# Minibinder design review: Opacity protein

The target is an Opacity protein from Pseudomonadota.

Target sequence: MSERVIDGPGKLAGAACFCLCLFTTAAAAQDLSLYSGTALQYYTKNDDGPSKSDLNAYLELDYSGAYAGIWAEVTNWEDYNEVDLYLGYRGEAGRLSYDANYYYYIYPDVDDADYGELGLVLDYALTDTFSIGTELYTQPESGNGSAYLTAALAAGDRFGFDVSWGKNDEGFGTYAEWEIGGSYAISDEVSLGLRYYNGEAYDNYFRLELAWNTTLLTR

Starting binder sequence: SKKEKYKKLFSLFEKLFKNDPEKLRKLFSKKEIKNLFRAFIRVKKGMRGPRSSFRRRYFFFRRR

The predicted pose of the binder on its target:
């Protein structure tokens, strides 16, 4: 379970909002975390090709919002195994959540396919259960990029729903895409997900996911 | 349509990439092939790997 949605050091720091005691005391007591997880995923394929199954796992070290990790996927799709090396900084300032990051994508079965991508994720909590946000991405090597608008809803203690709509520029023109996701927390560490994908560059499809996330260490 | 155009492009790319990479290299520059591969992976895998799925789980856990 990635219980560490980083309570960034800027939250409530100045006043009750700075939880300076939270930042100082919790940061000293819980400023280092090791997260891990695995997921089994299945995608319905709406092209002529086969459906995709994958098993993925990650390990991530987080120090007071500065994080780095590795994620790896094996899949029945030939040549699409993937390893991501990533780092970033995440936190909160009042109702605003932020994450600035860099991902380096490696495809072990394909020569010279690796590339990096910068990301910025912003999310604003309009209420205790509803937020809106944006995600911005760019690939320094190519200048390609994407931008999305998002909304998320927590429904009760165990359901989450989210939507996104955005545009991609992959160097061959721009195209829009959108997705709708839902998740159910079977337990604190295990969840079930269903996600719908659609866009201008492909036929729609769904993803089913069973995921486990945990905290291995907190210091 | 735009959808049909992209589907034809990615189907052609996949066939060449897997079955005839020498022809692919004759038709496109190295930079173009890398751009095609990145776009193709995105279409095949949806939004980017752990970034898309992992980040949403983080936000939901934060709210619990």
């Amino acid at each position: 379970m990635s219980e560490r949605v980083i309570d960034g050091p800027g939250k409530l720091a100045g006043a009750a909002c700075f939880c300076l005691c939270l930042f100082t005391t919790a940061a000293a007591a819980q400023d280092l975390s090791l997260y891990s997880g695995t997921a089994l995923q299945y995608y319905t394929k709406n092209d002529d090709g086969p459906s995709k199954s994958d098993l993925n796992a990650y390990l991530e070290l987080d120090y007071s919002g500065a994080y780095a990790g590795i994620w790896a996927e094996v899949t029945n799709w030939e040549d699409y195994n993937e390893v991501d090396l990533y780092l970033g900084y995440r936190g909160e300032a009042g109702r605003l959540s932020y994450d600035a990051n860099y991902y380096y994508y490696i495809y072990p079965d394909v020569d010279d396919a690796d590339y990096g991508e910068l990301g910025l994720v912003l999310d604003y909590a309009l209420t205790d259960t509803f937020s809106i946000g944006t995600e911005l991405y760019t690939q320094p090597e190519s200048g390609n990029g994407s931008a999305y608008l998002t909304a998320a809803l927590a429904a009760g203690d165990r359901f989450g729903f989210d939507v996104s709509w955005g545009k991609n520029d992959e160097g061959f023109g721009t195209y829009a895409e959108w997705e709708i996701g839902g998740s159910y927390a079977i337990s604190d560490e295990v969840s079930l997900g269903l996600r719908y994908y659609n866009g201008e560059a492909y036929d729609n499809y769904f993803r089913l996911e069973l995921a486990w996330n945990t905290t291995l260490l907190t210091r | 349509s735009k959808k049909e155009k992209y589907k034809k492009l990615f189907s052609l790319f996949e066939k060449l990439f897997k079955n005839d990479p020498e022809k692919l290299r004759k038709l496109f520059s190295k930079k173009e092939i890398k751009n095609l591969f990145r776009a193709f992976i995105r279409v095949k895998k949806g939004m980017r790997g752990p970034r898309s799925s992992f980040r949403r789980r983080y936000f939901f856990f934060r709210r619990r």

All structures and outcomes here are computed predictions, and none has been measured in a lab.

## Trial 1: R42N and K45G

Both substitutions fall in the binder's third helix. Arg42 forms a salt bridge with target Glu177 and a hydrogen bond with Tyr148, while binder Lys45 pairs with target Glu73 and Glu82. The pair, compared with the starting design, is predicted to reduce affinity sharply.

No reliable bound arrangement emerges. Removing two positive charges from an acidic surface is a plausible cause, and glycine may also weaken the helix, but their shares cannot be separated. Both are dropped.

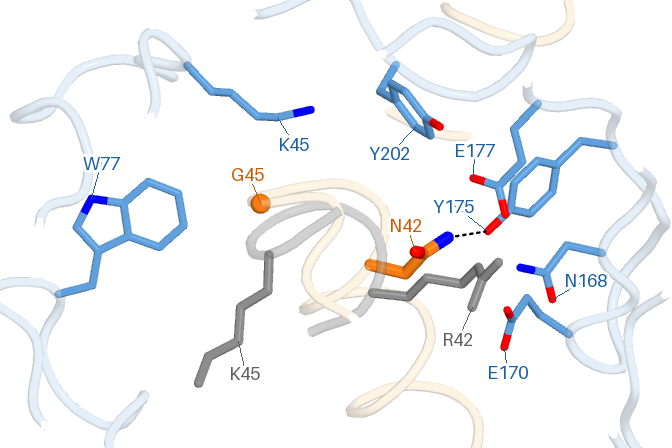
R42N and K45G near target Glu177 and Trp77, with old side chains gray, new ones orange and target residues blue. Dashes in these pictures mark polar contacts in a single prediction; the discussion ignores those that don't recur across predictions.

## Trial 2: K3E, F60M and F61V

Lys3, in the first helix, lies against target Glu200 and Tyr202. Phe60 and Phe61, in the fourth helix, have no lasting partners. With these substitutions, predicted binding appears diminished.

Glu3 loses a hydrogen bond to the target's Tyr202 backbone and sits near Asp203, suggesting charge repulsion. Met60 reaches target Gly160 and Val61 stays free; either could also contribute. The starting design remains the running best.

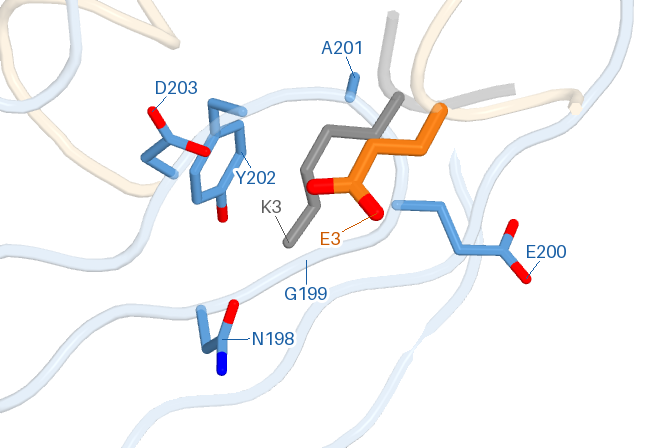
K3E beside target Glu200, Tyr202 and Asp203.

## Trial 3: K44Q and R56N

Lys44, in the third helix, rests on target Trp77, while Arg56, in the fourth, makes no consistent contact. Judged against the running best, the pair confers improved binding in the prediction.

Gln44 keeps the Trp77 contact and adds a hydrogen bond to target Lys52, which probably suits a neutral amide better than another lysine. Asn56 gains no firm partner, although shedding its charge may matter too. Both substitutions are carried forward.

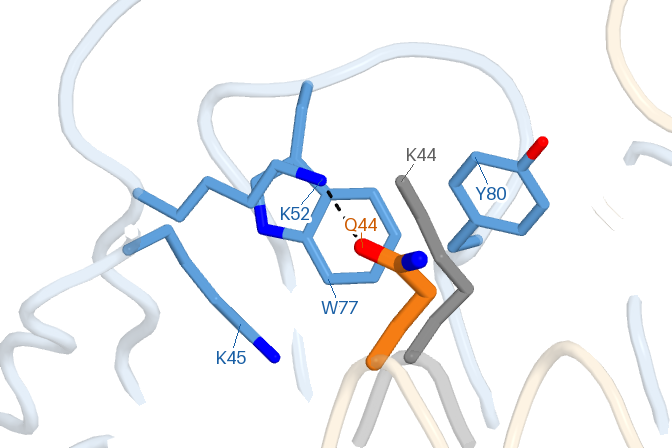
K44Q beside target Lys52 and Trp77.

## Trial 4: V43T and F54L

Val43, in the third helix, touches target Tyr202, and Phe54, in the fourth, only grazes Trp71. This variant's predicted engagement with the target likely remains steady.

Thr43, similar in shape to valine, keeps the same contacts. The binder shifts and Leu54 settles against target Tyr86 and Tyr103, with no evident net benefit. Neither substitution is kept.

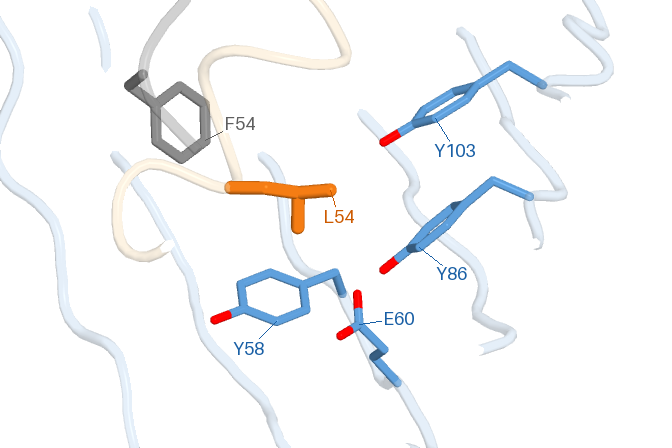
F54L near target Tyr86 and Tyr103, with the old binder overlaid on the new pose.

## Trial 5: R38K, P50A and F59R

Arg38, in the third helix, contacts target Tyr115, Gln139 and Glu170. In the fourth helix, Pro50 sits on target Trp71 and Tyr103, and Phe59 has no regular partner. The combination, compared with the running best, is predicted to preserve affinity.

Lys38 retains arginine's partners, including the Glu170 salt bridge. Ala50 keeps both aromatic neighbours and adds target Asp84, while Arg59 stays unengaged. The first two look like conservative exchanges, and the running best is unchanged.

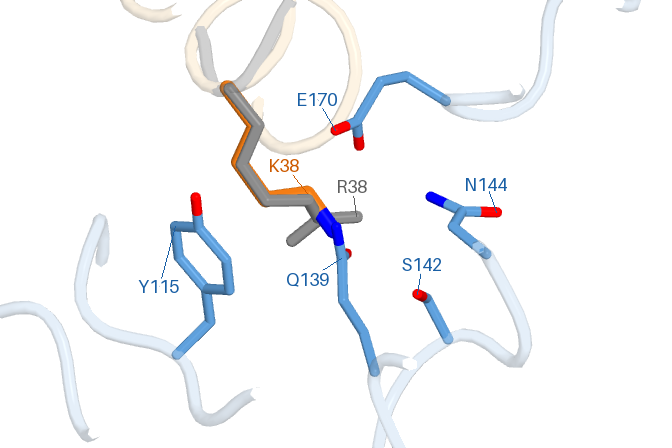
R38K among target Tyr115, Gln139 and Glu170.

## Trial 6: L9M and Y58L

Leu9, in the first helix, leans on target Phe172, while binder Tyr58, in the fourth, has no stable contact. In the presence of these substitutions, modelled binding appears unaffected.

Although the pose moves, Met9 supplies a similar hydrophobic contact and Leu58 remains unpartnered, which probably explains the result. Neither is adopted.

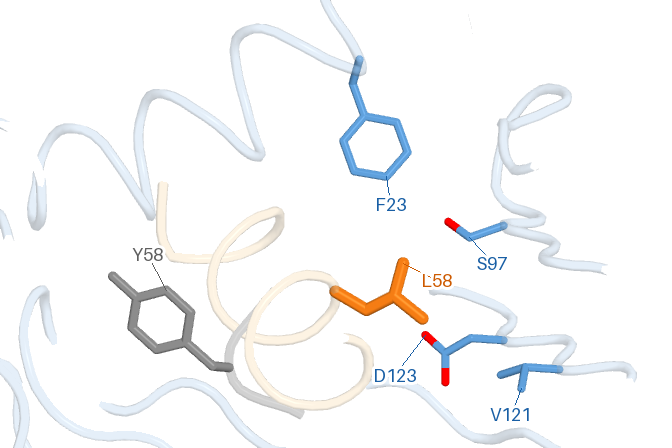
Y58L with target Ser97, Val121 and Asp123, the old binder overlaid on the new pose.

## Trial 7: R38K, P50A and S53Y

Arg38 again starts beside target Tyr115, Gln139 and Glu170, and Pro50 on Trp71 and Tyr103. Ser53, in the fourth helix, hydrogen-bonds to target Arg207. Judged against the running best, the trio is predicted to improve binding.

The binder repositions, and Tyr53 reaches the target's Ala39, Tyr58, Glu209 and Ala211 while hydrogen-bonding to Asn213. Ala50 forms a backbone hydrogen bond with target Asp84, and Lys38 trades its salt bridge for a hydrogen bond to Ser142. Trial 5 points to the tyrosine's longer reach as the likely difference, but that trial also included F59R, and S53Y is never tested alone. All three are carried forward.

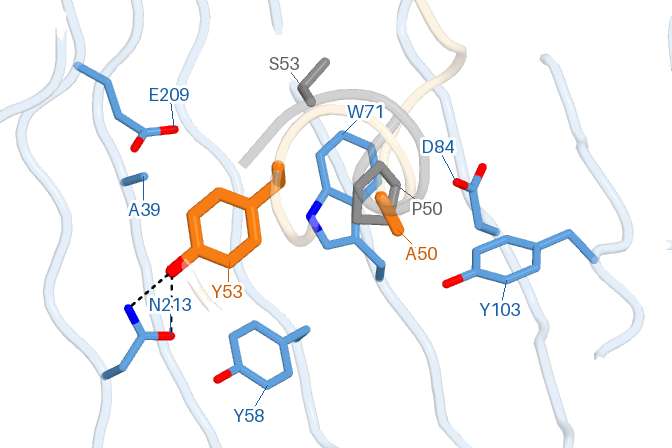
S53Y and P50A near target Tyr58, Asn213 and Asp84, with the old binder overlaid on the new pose.

## Trial 8: N56K

Asn56 brushes target Asp162, Gly182, Ser183 and Arg195. The N56K variant's predicted engagement with the target likely fades.

Lys56 lands near target Arg207, and binder Phe40 and Ile41 lose contact with Trp77. Repulsion is a reasonable inference, consistent with the earlier gain when Arg56 was replaced. Asn56 stays.

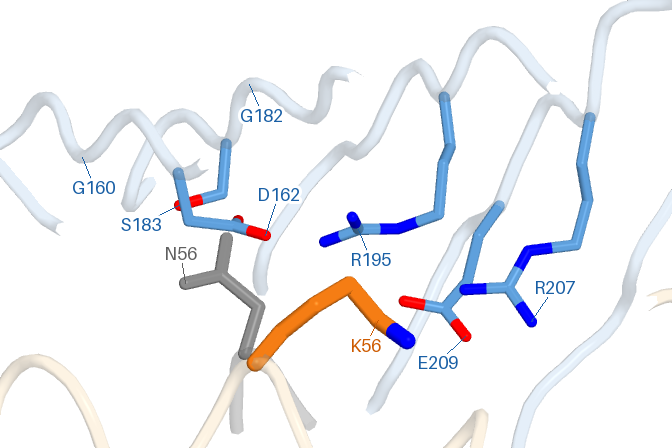
N56K near target Asp162, Arg195 and Arg207.

## Trial 9: A50W

Ala50 sits against target Trp71, Asp84 and Tyr103. A50W, compared with the running best, is predicted to reduce affinity.

Trp50 still touches both rings, but the Asp84 contact and its backbone hydrogen bond disappear as the binder shifts. Since proline and alanine both fit here, tryptophan is probably too bulky. Ala50 is retained.

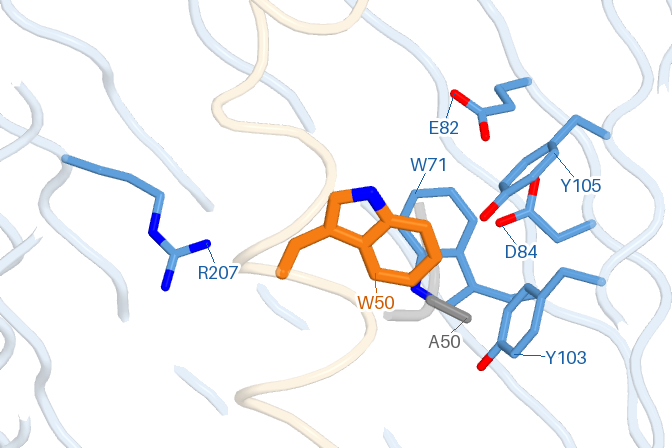
A50W among target Trp71, Asp84 and Tyr103, with the old binder overlaid on the new pose.

## Trial 10: K18A

Lys18, in the first helix, forms a salt bridge with target Glu78. With K18A, predicted binding appears unaffected.

Ala18 has no lasting contact, so the bridge seems dispensable in this design. Charge pairs on exposed loops often contribute little because water competes for both partners. The running best keeps Lys18.

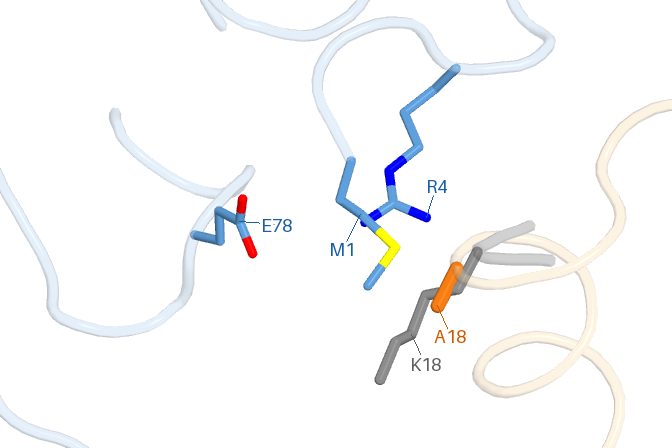
K18A beside target Glu78.

## Trial 11: E14H

Glu14, in the first helix, sits close to the similarly charged target Glu78. Judged against the running best, E14H confers improved binding in the model.

His14 nestles against target Glu78 and Tyr80, hydrogen-bonding to the latter. Binder Lys18 and Lys45 also gain salt bridges to target Asp79 and Asp54, respectively. The benefit probably comes from relieving repulsion and adding a polar ring that suits this loop. E14H is carried forward.

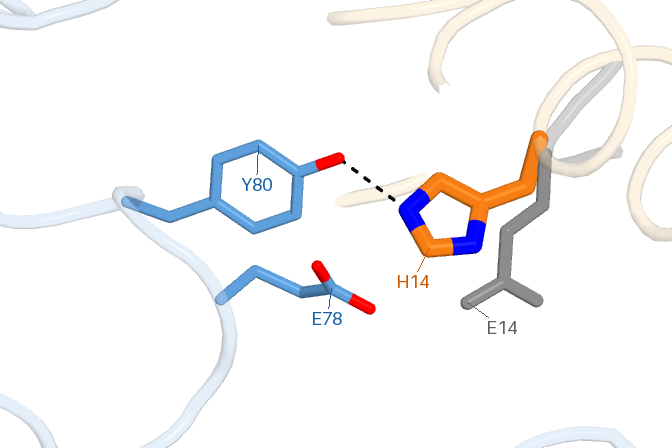
E14H beside target Glu78 and Tyr80.

## Trial 12: H14N, F37Y and G49Q

His14 holds target Glu78 and Tyr80, and Phe37, in the third helix, lies among Tyr80, Tyr107, Val110 and Ala113. Gly49, in the binder loop before the fourth helix, skims target Trp71 and Asp84. This variant's predicted engagement likely fades, and by a large margin.

The pose changes and Asn14 loses both partners. Tyr37 gives up target Tyr80 but hydrogen-bonds to the Asp79 backbone, while Gln49 contacts target Tyr43 and Trp71. A looser hold on Tyr80 or lost glycine flexibility could be responsible, though no substitution is isolated. All are dropped.

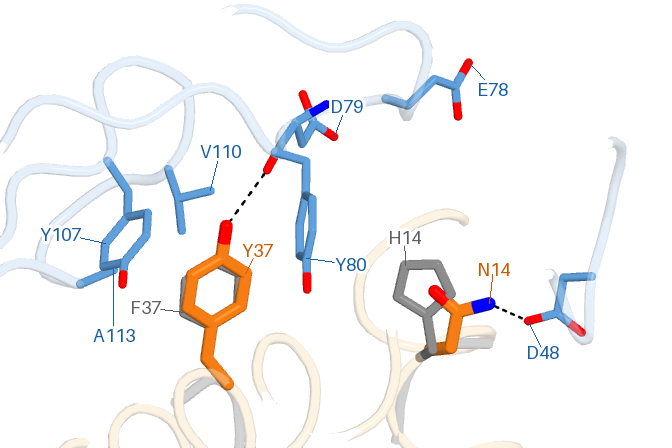
F37Y and H14N around target Glu78, Asp79, Tyr80 and Tyr107.

## Trial 13: Y6W and F61P

Tyr6, in the first helix, hydrogen-bonds to the target's Phe172 backbone and rests on Tyr175 and Ala201. Phe61 scarcely reaches target Asn213. The pair, compared with the running best, is predicted to reduce affinity.

Trp6 spreads onto target Phe172 and Gly173 but loses the hydrogen bond. Pro61 makes no persistent contact and may disturb the end of its helix. Either could explain the decline, and neither is kept.

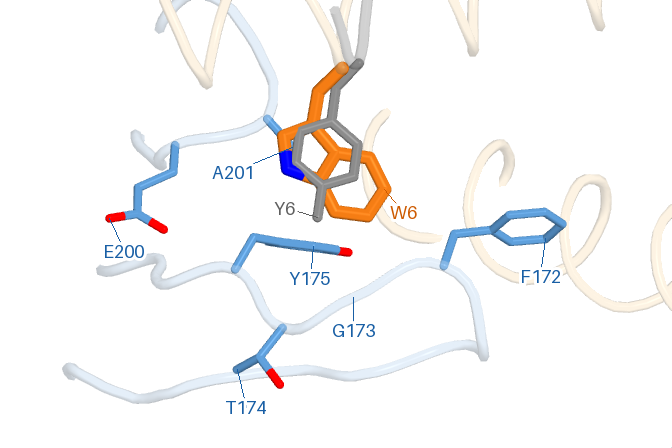
Y6W among target Phe172, Gly173, Tyr175 and Ala201.

## Trial 14: R51Q and Y53D

Arg51, in the fourth helix, forms a salt bridge with target Glu117, hydrogen-bonds to Asn101 and Tyr105, and lies against Tyr103 and Tyr137. Binder Tyr53 hydrogen-bonds to target Asn213. With these substitutions, computed binding appears diminished.

In a shifted pose, Gln51 keeps most partners but loses the salt bridge and Asn101. Asp53 leaves target Asn213 for Gln41 and Arg207, ending up near Glu209. Both make the binder more negative against acidic residues, a plausible shared cause. Both are dropped.

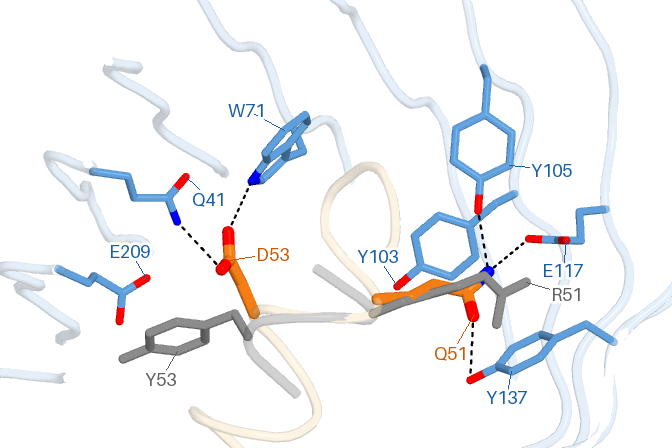
R51Q and Y53D near target Tyr105, Glu117 and Glu209.

## Trial 15: R55S

Arg55, in the fourth helix, bridges target Glu135 and Glu179 and hydrogen-bonds to Ser164. Judged against the running best, R55S is predicted to confer diminished binding.

Ser55 keeps none of these contacts, probably because it lacks both the length and the charge. Arg55 stays.

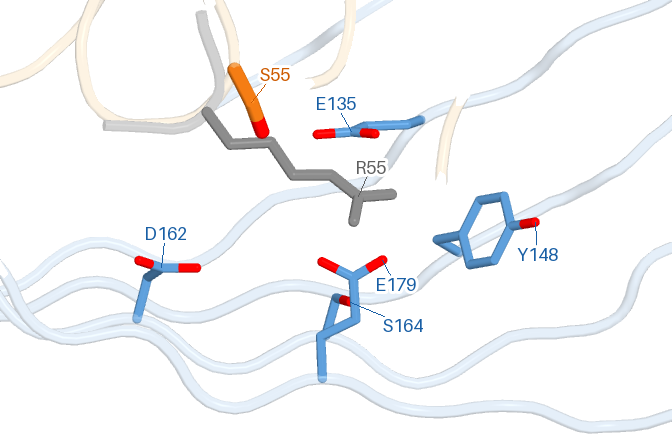
R55S near target Glu135, Ser164 and Glu179.

## The final design and what the target favors

The best design is the one from trial 11, carrying E14H, R38K, K44Q, P50A, S53Y and R56N. Its interface is confidently modelled, and its predicted binding is far better than that of the start.

Final binder sequence: SKKEKYKKLFSLFHKLFKNDPEKLRKLFSKKEIKNLFKAFIRVQKGMRGARSYFRNRYFFFRRR

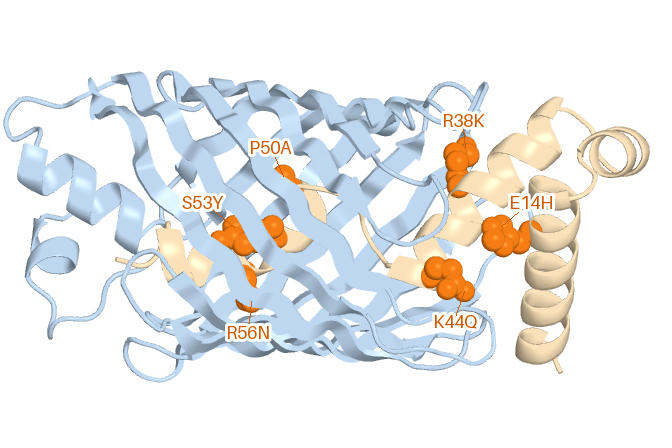
The final complex, with the target pale blue, the binder pale orange and side chains that differ from the start shown as orange spheres.

The predictions favor long, positive binder side chains facing the target's acidic strands. Arg55, between target Glu135 and Glu179, has the most direct support. Arg51 and Lys45 also form salt bridges in the final design, but they, like Arg42, are replaced only alongside other residues. Charge must suit its surroundings: neutral Gln44 and Asn56 are favored near target Lys52 and Arg207, and binder Lys18 appears optional.

At the target's loops, the predictions favor rings: His14 by target Glu78 and Tyr80 and, on evidence from combined substitutions, Phe37 by Tyr107 and Tyr6 by the Phe172 backbone. On the strands, they favor a compact residue at binder position 50 and probably tyrosine at 53. Binder positions 9, 38 and 43 seem to accept similar side chains.

The changes to avoid, by these predictions, are bulk at binder position 50, positive charge at 56, acids facing target Glu78 and possibly Asp203 or Glu209, and the removal of Arg42 and Lys45 together.